# Substitutions in a minibinder against a single-stranded DNA-binding protein

The target was a single-stranded DNA-binding protein from the Chryseobacterium group.

Target sequence: MSLRNKVTLIGHTGKEVEIFNYENGNKQATVSIATNDYYTKANGEKVEETQWHNLVAYGKTAEVMEKYMPKGKEIAIEGKLTYRSYDDKDGVKRMITEIRVEELVLLGSK

Starting binder: GLSEEEEEELRREAERLYEEINRKLDEKMRRIAESPDYSPEEKRSKLRMAQLMRRELDKEVRRMFREGRPVRDIVDYLEYQALLLS

A model of the two together, with the target as the first chain:
Amino acid sequence: MSLRNKVTLIGHTGKEVEIFNYENGNKQATVSIATNDYYTKANGEKVEETQWHNLVAYGKTAEVMEKYMPKGKEIAIEGKLTYRSYDDKDGVKRMITEIRVEELVLLGSK
Amino acid sequence: GLSEEEEEELRREAERLYEEINRKLDEKMRRIAESPDYSPEEKRSKLRMAQLMRRELDKEVRRMFREGRPVRDIVDYLEYQALLLS
Repeated sequence: MSLRNKVTLIGHTGKEVEIFNYENGNKQATVSIATNDYYTKANGEKVEETQWHNLVAYGKTAEVMEKYMPKGKEIAIEGKLTYRSYDDKDGVKRMITEIRVEELVLLGSK
Repeated sequence: GLSEEEEEELRREAERLYEEINRKLDEKMRRIAESPDYSPEEKRSKLRMAQLMRRELDKEVRRMFREGRPVRDIVDYLEYQALLLS
């Protein structure tokens, strides 16, 4: 049941999609998406919060992202949170949170 | 440029793709609604995503017509939308 780990985001891409082609023919696409939240504090101050999310997709979804998602494209996605680690240039292990895209809807005219 | 006959064939192809996409979306929505494996909340979320796709398809096709975009652009857009459903 995918409900145990489900994320829904609507926002705009922050850069061109990055593509990695595996030797076995599989394709991976990565991109960041910005989401904006607005609220009013008790003192009346209006606040805008922008959050950045890392998206990763494979297969047909990656192909669509490569072809049809320029920088600034508005999209809606549904997917799941995943975590991976990597070693940075100094050998320090880092963790990155990624949302594996399971469904994608291209929004807007851009 | 394209002859009138070639442009009319592209218009018919766009219409066929649009109808195919909507048929596939209807089937997807029905399968979601009838699934014994989805909770009511998951059904609502998945149905919302499908409805977003239908709404965006209508909006973008209308926009491309209003802007005078070549019919080939509409066909290309619809082809990749169909890919997401396949």

All structures and binding outcomes here were predicted by computation, and none was measured.

## K to T at position 46

Judged against the starting design, K to T at position 46 diminished predicted binding. In the binder's second helix, K46 had formed salt bridges with target E78 and E103, whereas the variant could not be placed reliably on the target. Short, neutral threonine probably gave up that attraction without supplying a replacement.

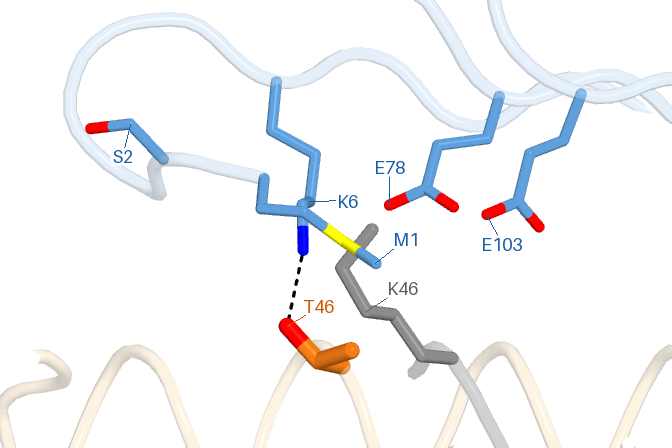
K to T at position 46, with the old side chain gray, the new one orange and target residues, including E78 and E103, blue. Each close-up shows one of several predicted models, with close polar atoms joined by dashes; the text follows the consensus of the predictions, so the two can differ.

## E to D at position 42

Between the running best and the variant with E to D at position 42, neither was predicted to bind better. Binder E42 had rested against target M1 and L3. The shorter aspartate paired with target K6 but also approached the like-charged target E78, so gains and losses may have cancelled. The substitution was not kept.

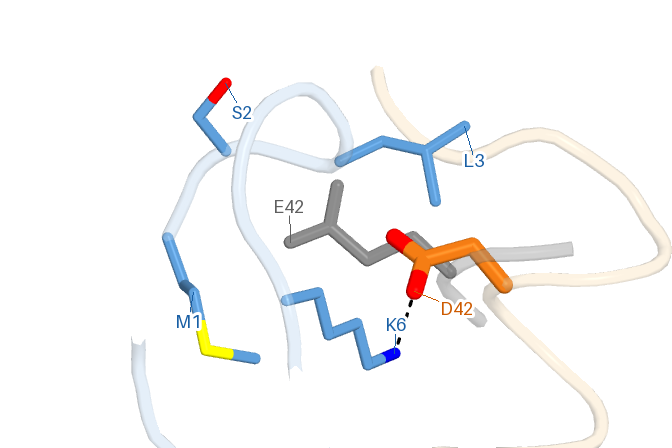
E to D at position 42, beside target M1, L3 and K6.

## K to N at position 46

K to N at position 46 had essentially no effect on predicted binding. The salt bridges to target E78 and E103 disappeared, but N46 lay against target M1, and both it and binder Y38 hydrogen-bonded to that residue's backbone. These contacts may have compensated, suggesting that a positive charge here was replaceable. The starting design remained the running best.

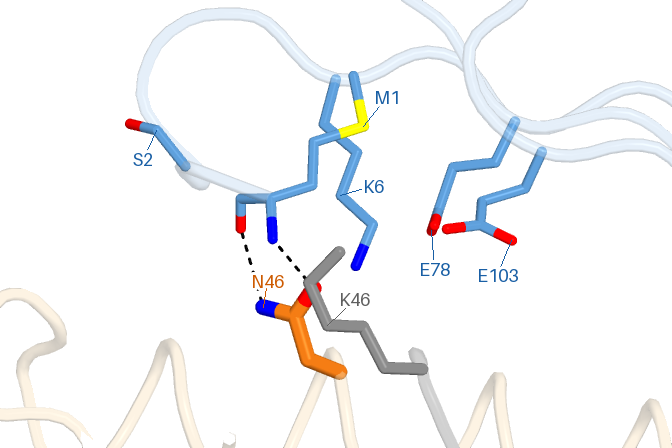
K to N at position 46, with target M1, E78 and E103.

## E to H at position 56 and L to N at position 83

Introduced together, E to H at position 56 and L to N at position 83 compromised predicted affinity. Binder E56 had touched target L107 and hydrogen-bonded to the backbone of G108, while binder L83, in the third helix, had met target V64. The variant had no dependable binding geometry. Losing either the hydrogen bond or the nonpolar contact could have been responsible.

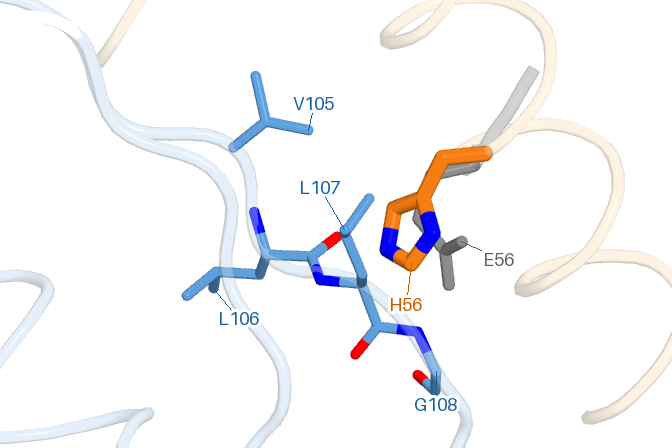
E to H at position 56, overlaid on the earlier design's pose near target L107 and G108.

## E to N at position 42 and L to M at position 84

The variant with E to N at position 42 and L to M at position 84 was predicted to engage the target less strongly than the running best. Binder E42 had contacted target M1 and L3, and binder L84 had nestled against target V64 and L104. No convincing complex emerged. Flexible methionine may have fitted that nonpolar patch less well than leucine, but neither substitution was tested alone.

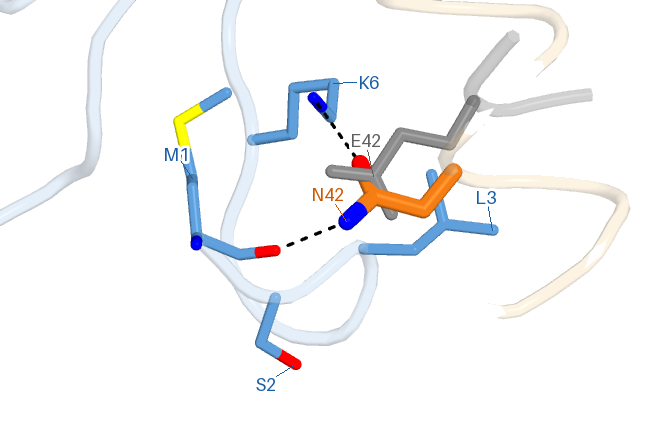
E to N at position 42, near target M1, L3 and K6.

## S to R at position 45

Given S to R at position 45, predicted binding rose. In the second helix, binder S45 had hydrogen-bonded to target E78. Arginine lay along that glutamate and formed a salt bridge, so both its length and its charge probably helped. Elsewhere, binder Y77 gained contact with target Y68, binder L83 shifted from target V64 to E63, and binder M49 left target E78. This variant became the running best.

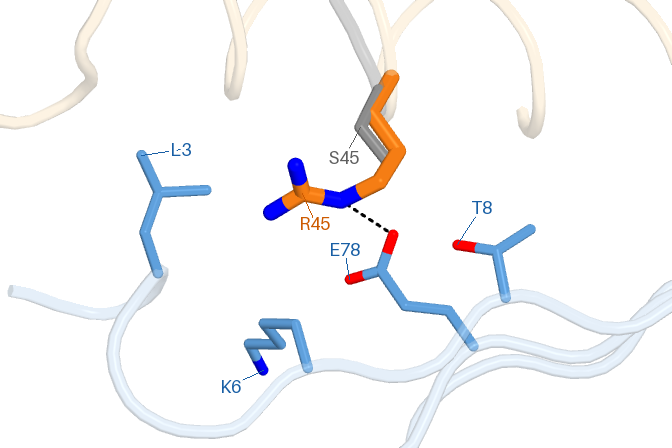
S to R at position 45, with target K6, T8 and E78.

## M to N at position 53

Compared with the running best, M to N at position 53 improved predicted binding and was carried forward. Both side chains reached target V105 from the second helix, but binder M49 now also touched target E78 and V105. The smaller asparagine may have let this neighbor settle against the target's strands.

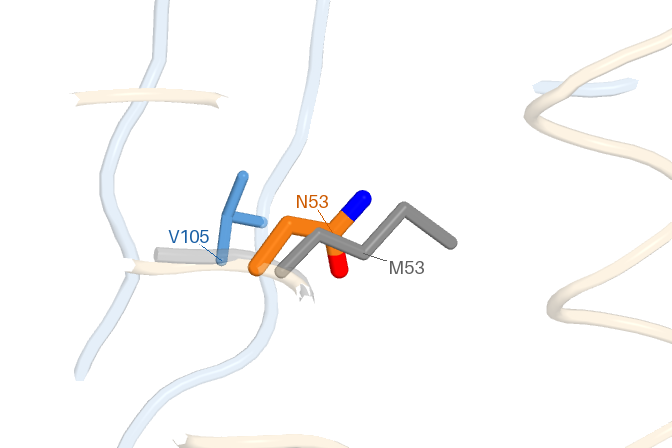
M to N at position 53, beside target V105.

## K to H at position 46 and N to L at position 53

Between the running best and the variant with K to H at position 46 and N to L at position 53, the better predicted binder was by far the running best. Binder K46 had paired with target E78, despite lying near target K6, and binder N53 had touched target V105. The variant's placement was too uncertain to interpret. Lost charge at 46 or added nonpolar bulk at 53 might have contributed.

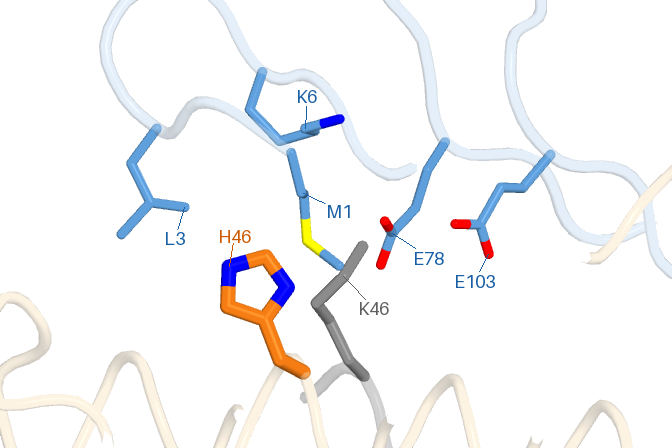
K to H at position 46, with target K6, E78 and E103.

## K to L at position 24 and D to E at position 73

Together, K to L at position 24 and D to E at position 73 improved predicted binding, and both were kept. These positions, in the first and third helices, made no consistent target contact before or after, so contacts did not explain the gain. Leucine and glutamate both favor helices and may have steadied the fold.

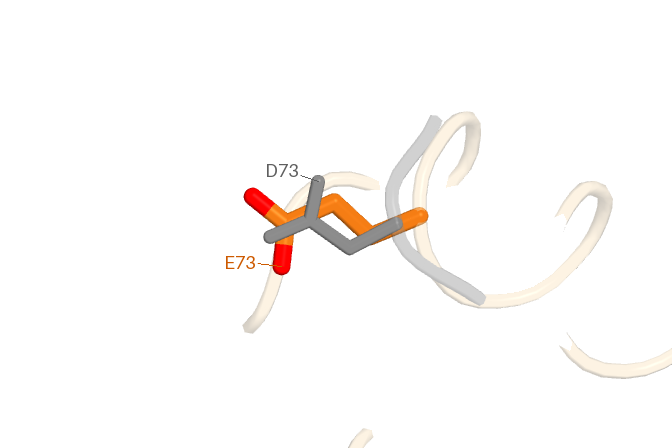
D to E at position 73, with no target residue close enough to draw.

## E to R at position 79 and Q to M at position 81

Introduced into the third helix, E to R at position 79 and Q to M at position 81 gave a higher predicted affinity. Position 79 had no lasting target contact with either side chain. Binder Q81 had only grazed target L106, whereas methionine packed against it. That nonpolar match was a plausible cause, although the substitutions were not separated. Both joined the running best.

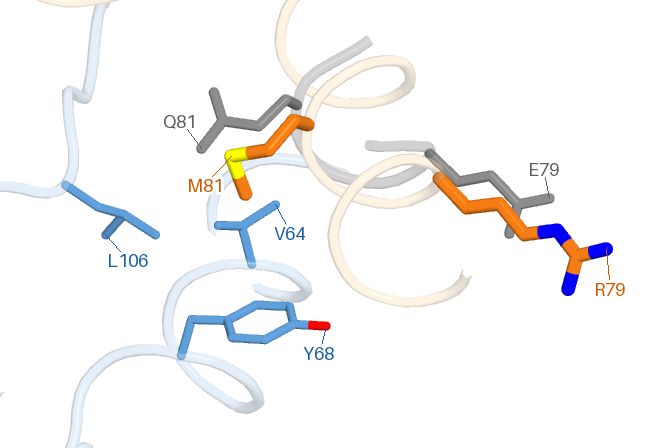
Q to M at position 81 and E to R at position 79, with target V64, Y68 and L106.

## Y to Q at position 80

The variant with Y to Q at position 80 was expected to engage the target less strongly than the running best. Binder Y80 had spread across target E63, V64, K67 and Y68, but glutamine reached only K67 and Y68. Binder L84 also lost target L104, and binder R45 approached the like-charged target K6. New contacts, from binder E42 to target K6 and binder M81 to target V64, apparently could not replace the broad aromatic ring.

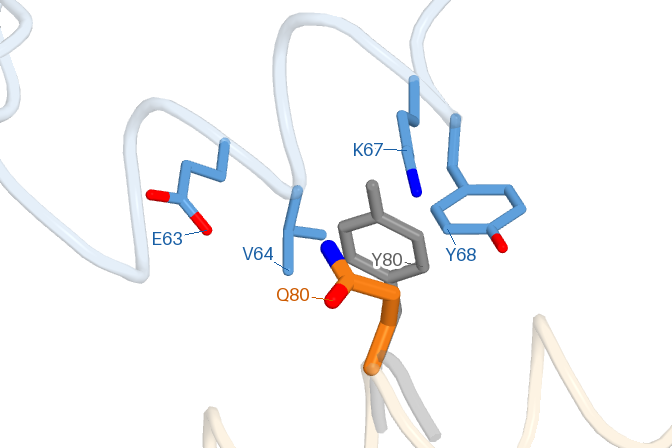
Y to Q at position 80, against target E63, V64, K67 and Y68.

## E to L at position 13

With E to L at position 13, modelled binding stayed about level. Neither side chain at this first-helix position held a target contact, consistent with the outcome. The running best retained E13.

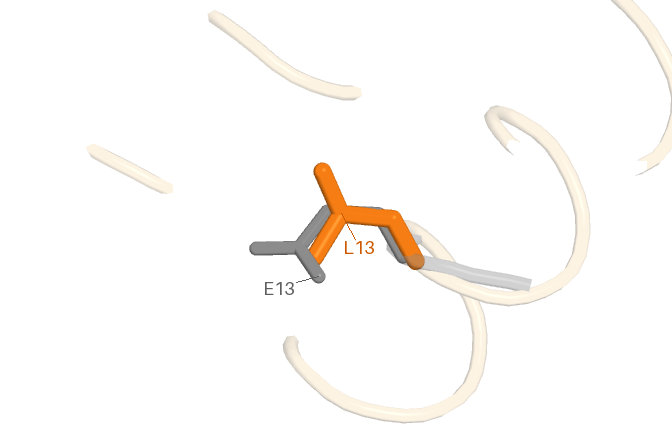
E to L at position 13, with no target residue near enough to show.

## K to E at position 28 and E to H at position 42

Judged against the running best, K to E at position 28 with E to H at position 42 diminished predicted binding. From the first helix, binder K28 had formed a salt bridge with target E103, and the substitution put two negative charges together instead. Binder H42 preserved the contact with target L3. Charge reversal therefore seemed the likelier cause, though it was not isolated.

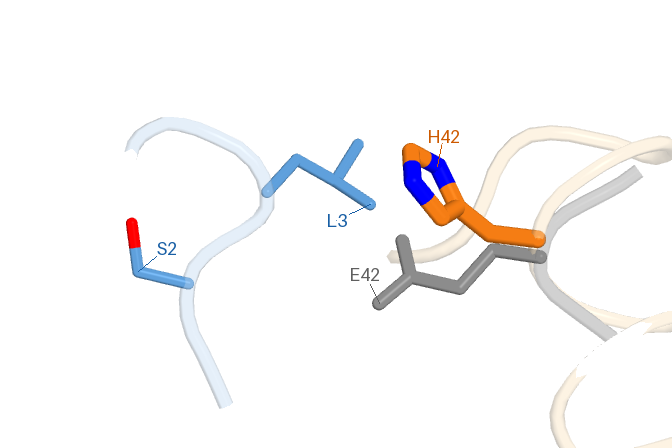
E to H at position 42, beside target S2 and L3.

## Y to R at position 38

Of the running best and the variant with Y to R at position 38, neither was the clearly better predicted binder. In a binder loop, tyrosine had brushed target S2, and arginine merely brushed target M1. Such marginal contacts probably contributed little, and Y38 stayed.

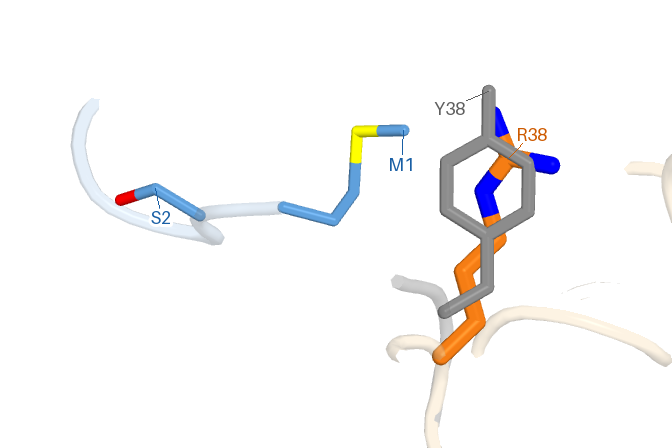
Y to R at position 38, near target M1 and S2.

## Y to P at position 38 and R to E at position 45

Y to P at position 38 with R to E at position 45 weakened predicted binding. Proline scarcely reached target L3. Binder position 45 exchanged its salt bridge with target E78 for one with target K6 and a hydrogen bond to target T8. The E78 pairing may have been worth more, or proline may have constrained the loop unfavorably.

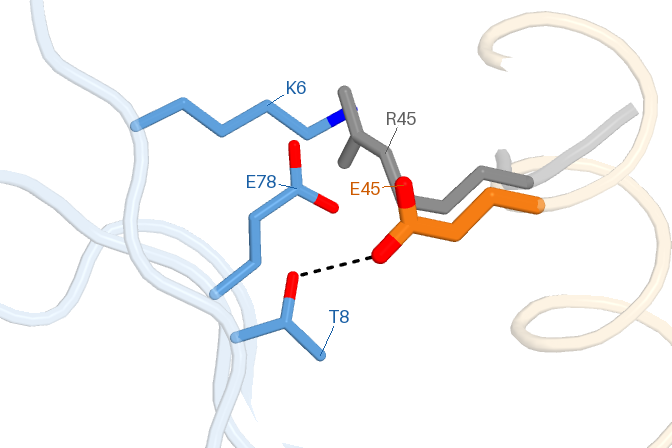
R to E at position 45, with target K6, T8 and E78.

## Y to L at position 38

Introduced into the binder, Y to L at position 38 roughly conserved predicted affinity. Leucine made nonpolar contact with target L3, where tyrosine had only skimmed target S2. The added packing brought no evident advantage, and the substitution was not adopted.

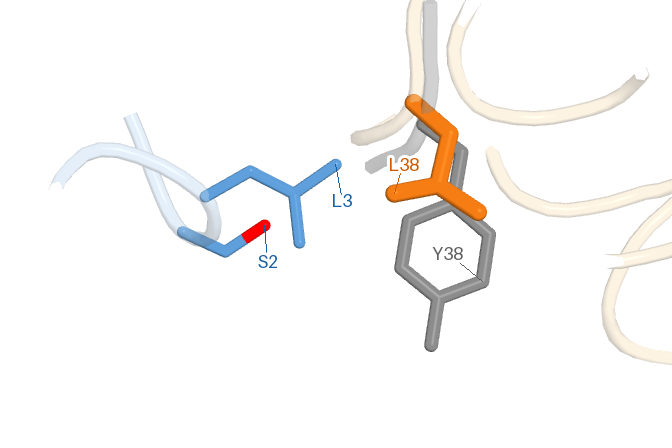
Y to L at position 38, beside target S2 and L3.

## The overall best design

The best design carried L24, R45, N53, E73, R79 and M81, and was predicted to bind far better than the start, with a confidently modelled interface.

Final binder: GLSEEEEEELRREAERLYEEINRLLDEKMRRIAESPDYSPEEKRRKLRMAQLNRRELDKEVRRMFREGRPVREIVDYLRYMALLLS

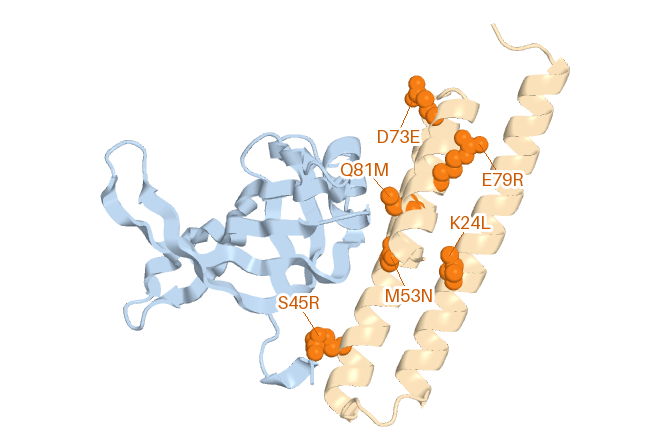
The final complex, with the target pale blue, the binder pale orange and side chains that differ from the start as orange spheres.

## What the predictions favored

Opposite the target's acidic strand residues, the predictions favored long, positive binder side chains: R45 and K46 at target E78, and K28 at target E103. In the starting design, position 46 also tolerated asparagine, which found other contacts, but not threonine. Further along the second helix, binder M49 covered target A76, I77 and V105, asparagine was preferred to methionine at 53, and binder E56 hydrogen-bonded to the backbone of target G108.

In the third helix, the predictions favored aromatic and nonpolar side chains. Binder Y77 and Y80 met the target helix around Y68, binder M81 met target L106, and binder L84 met target T61, V64 and L104. Binder positions 13 and 38 were indifferent to the single substitutions tried.

The predictions argued against trading the ring at 80 for glutamine and, less certainly because the substitutions came in pairs, against negative charges at 28 or 45.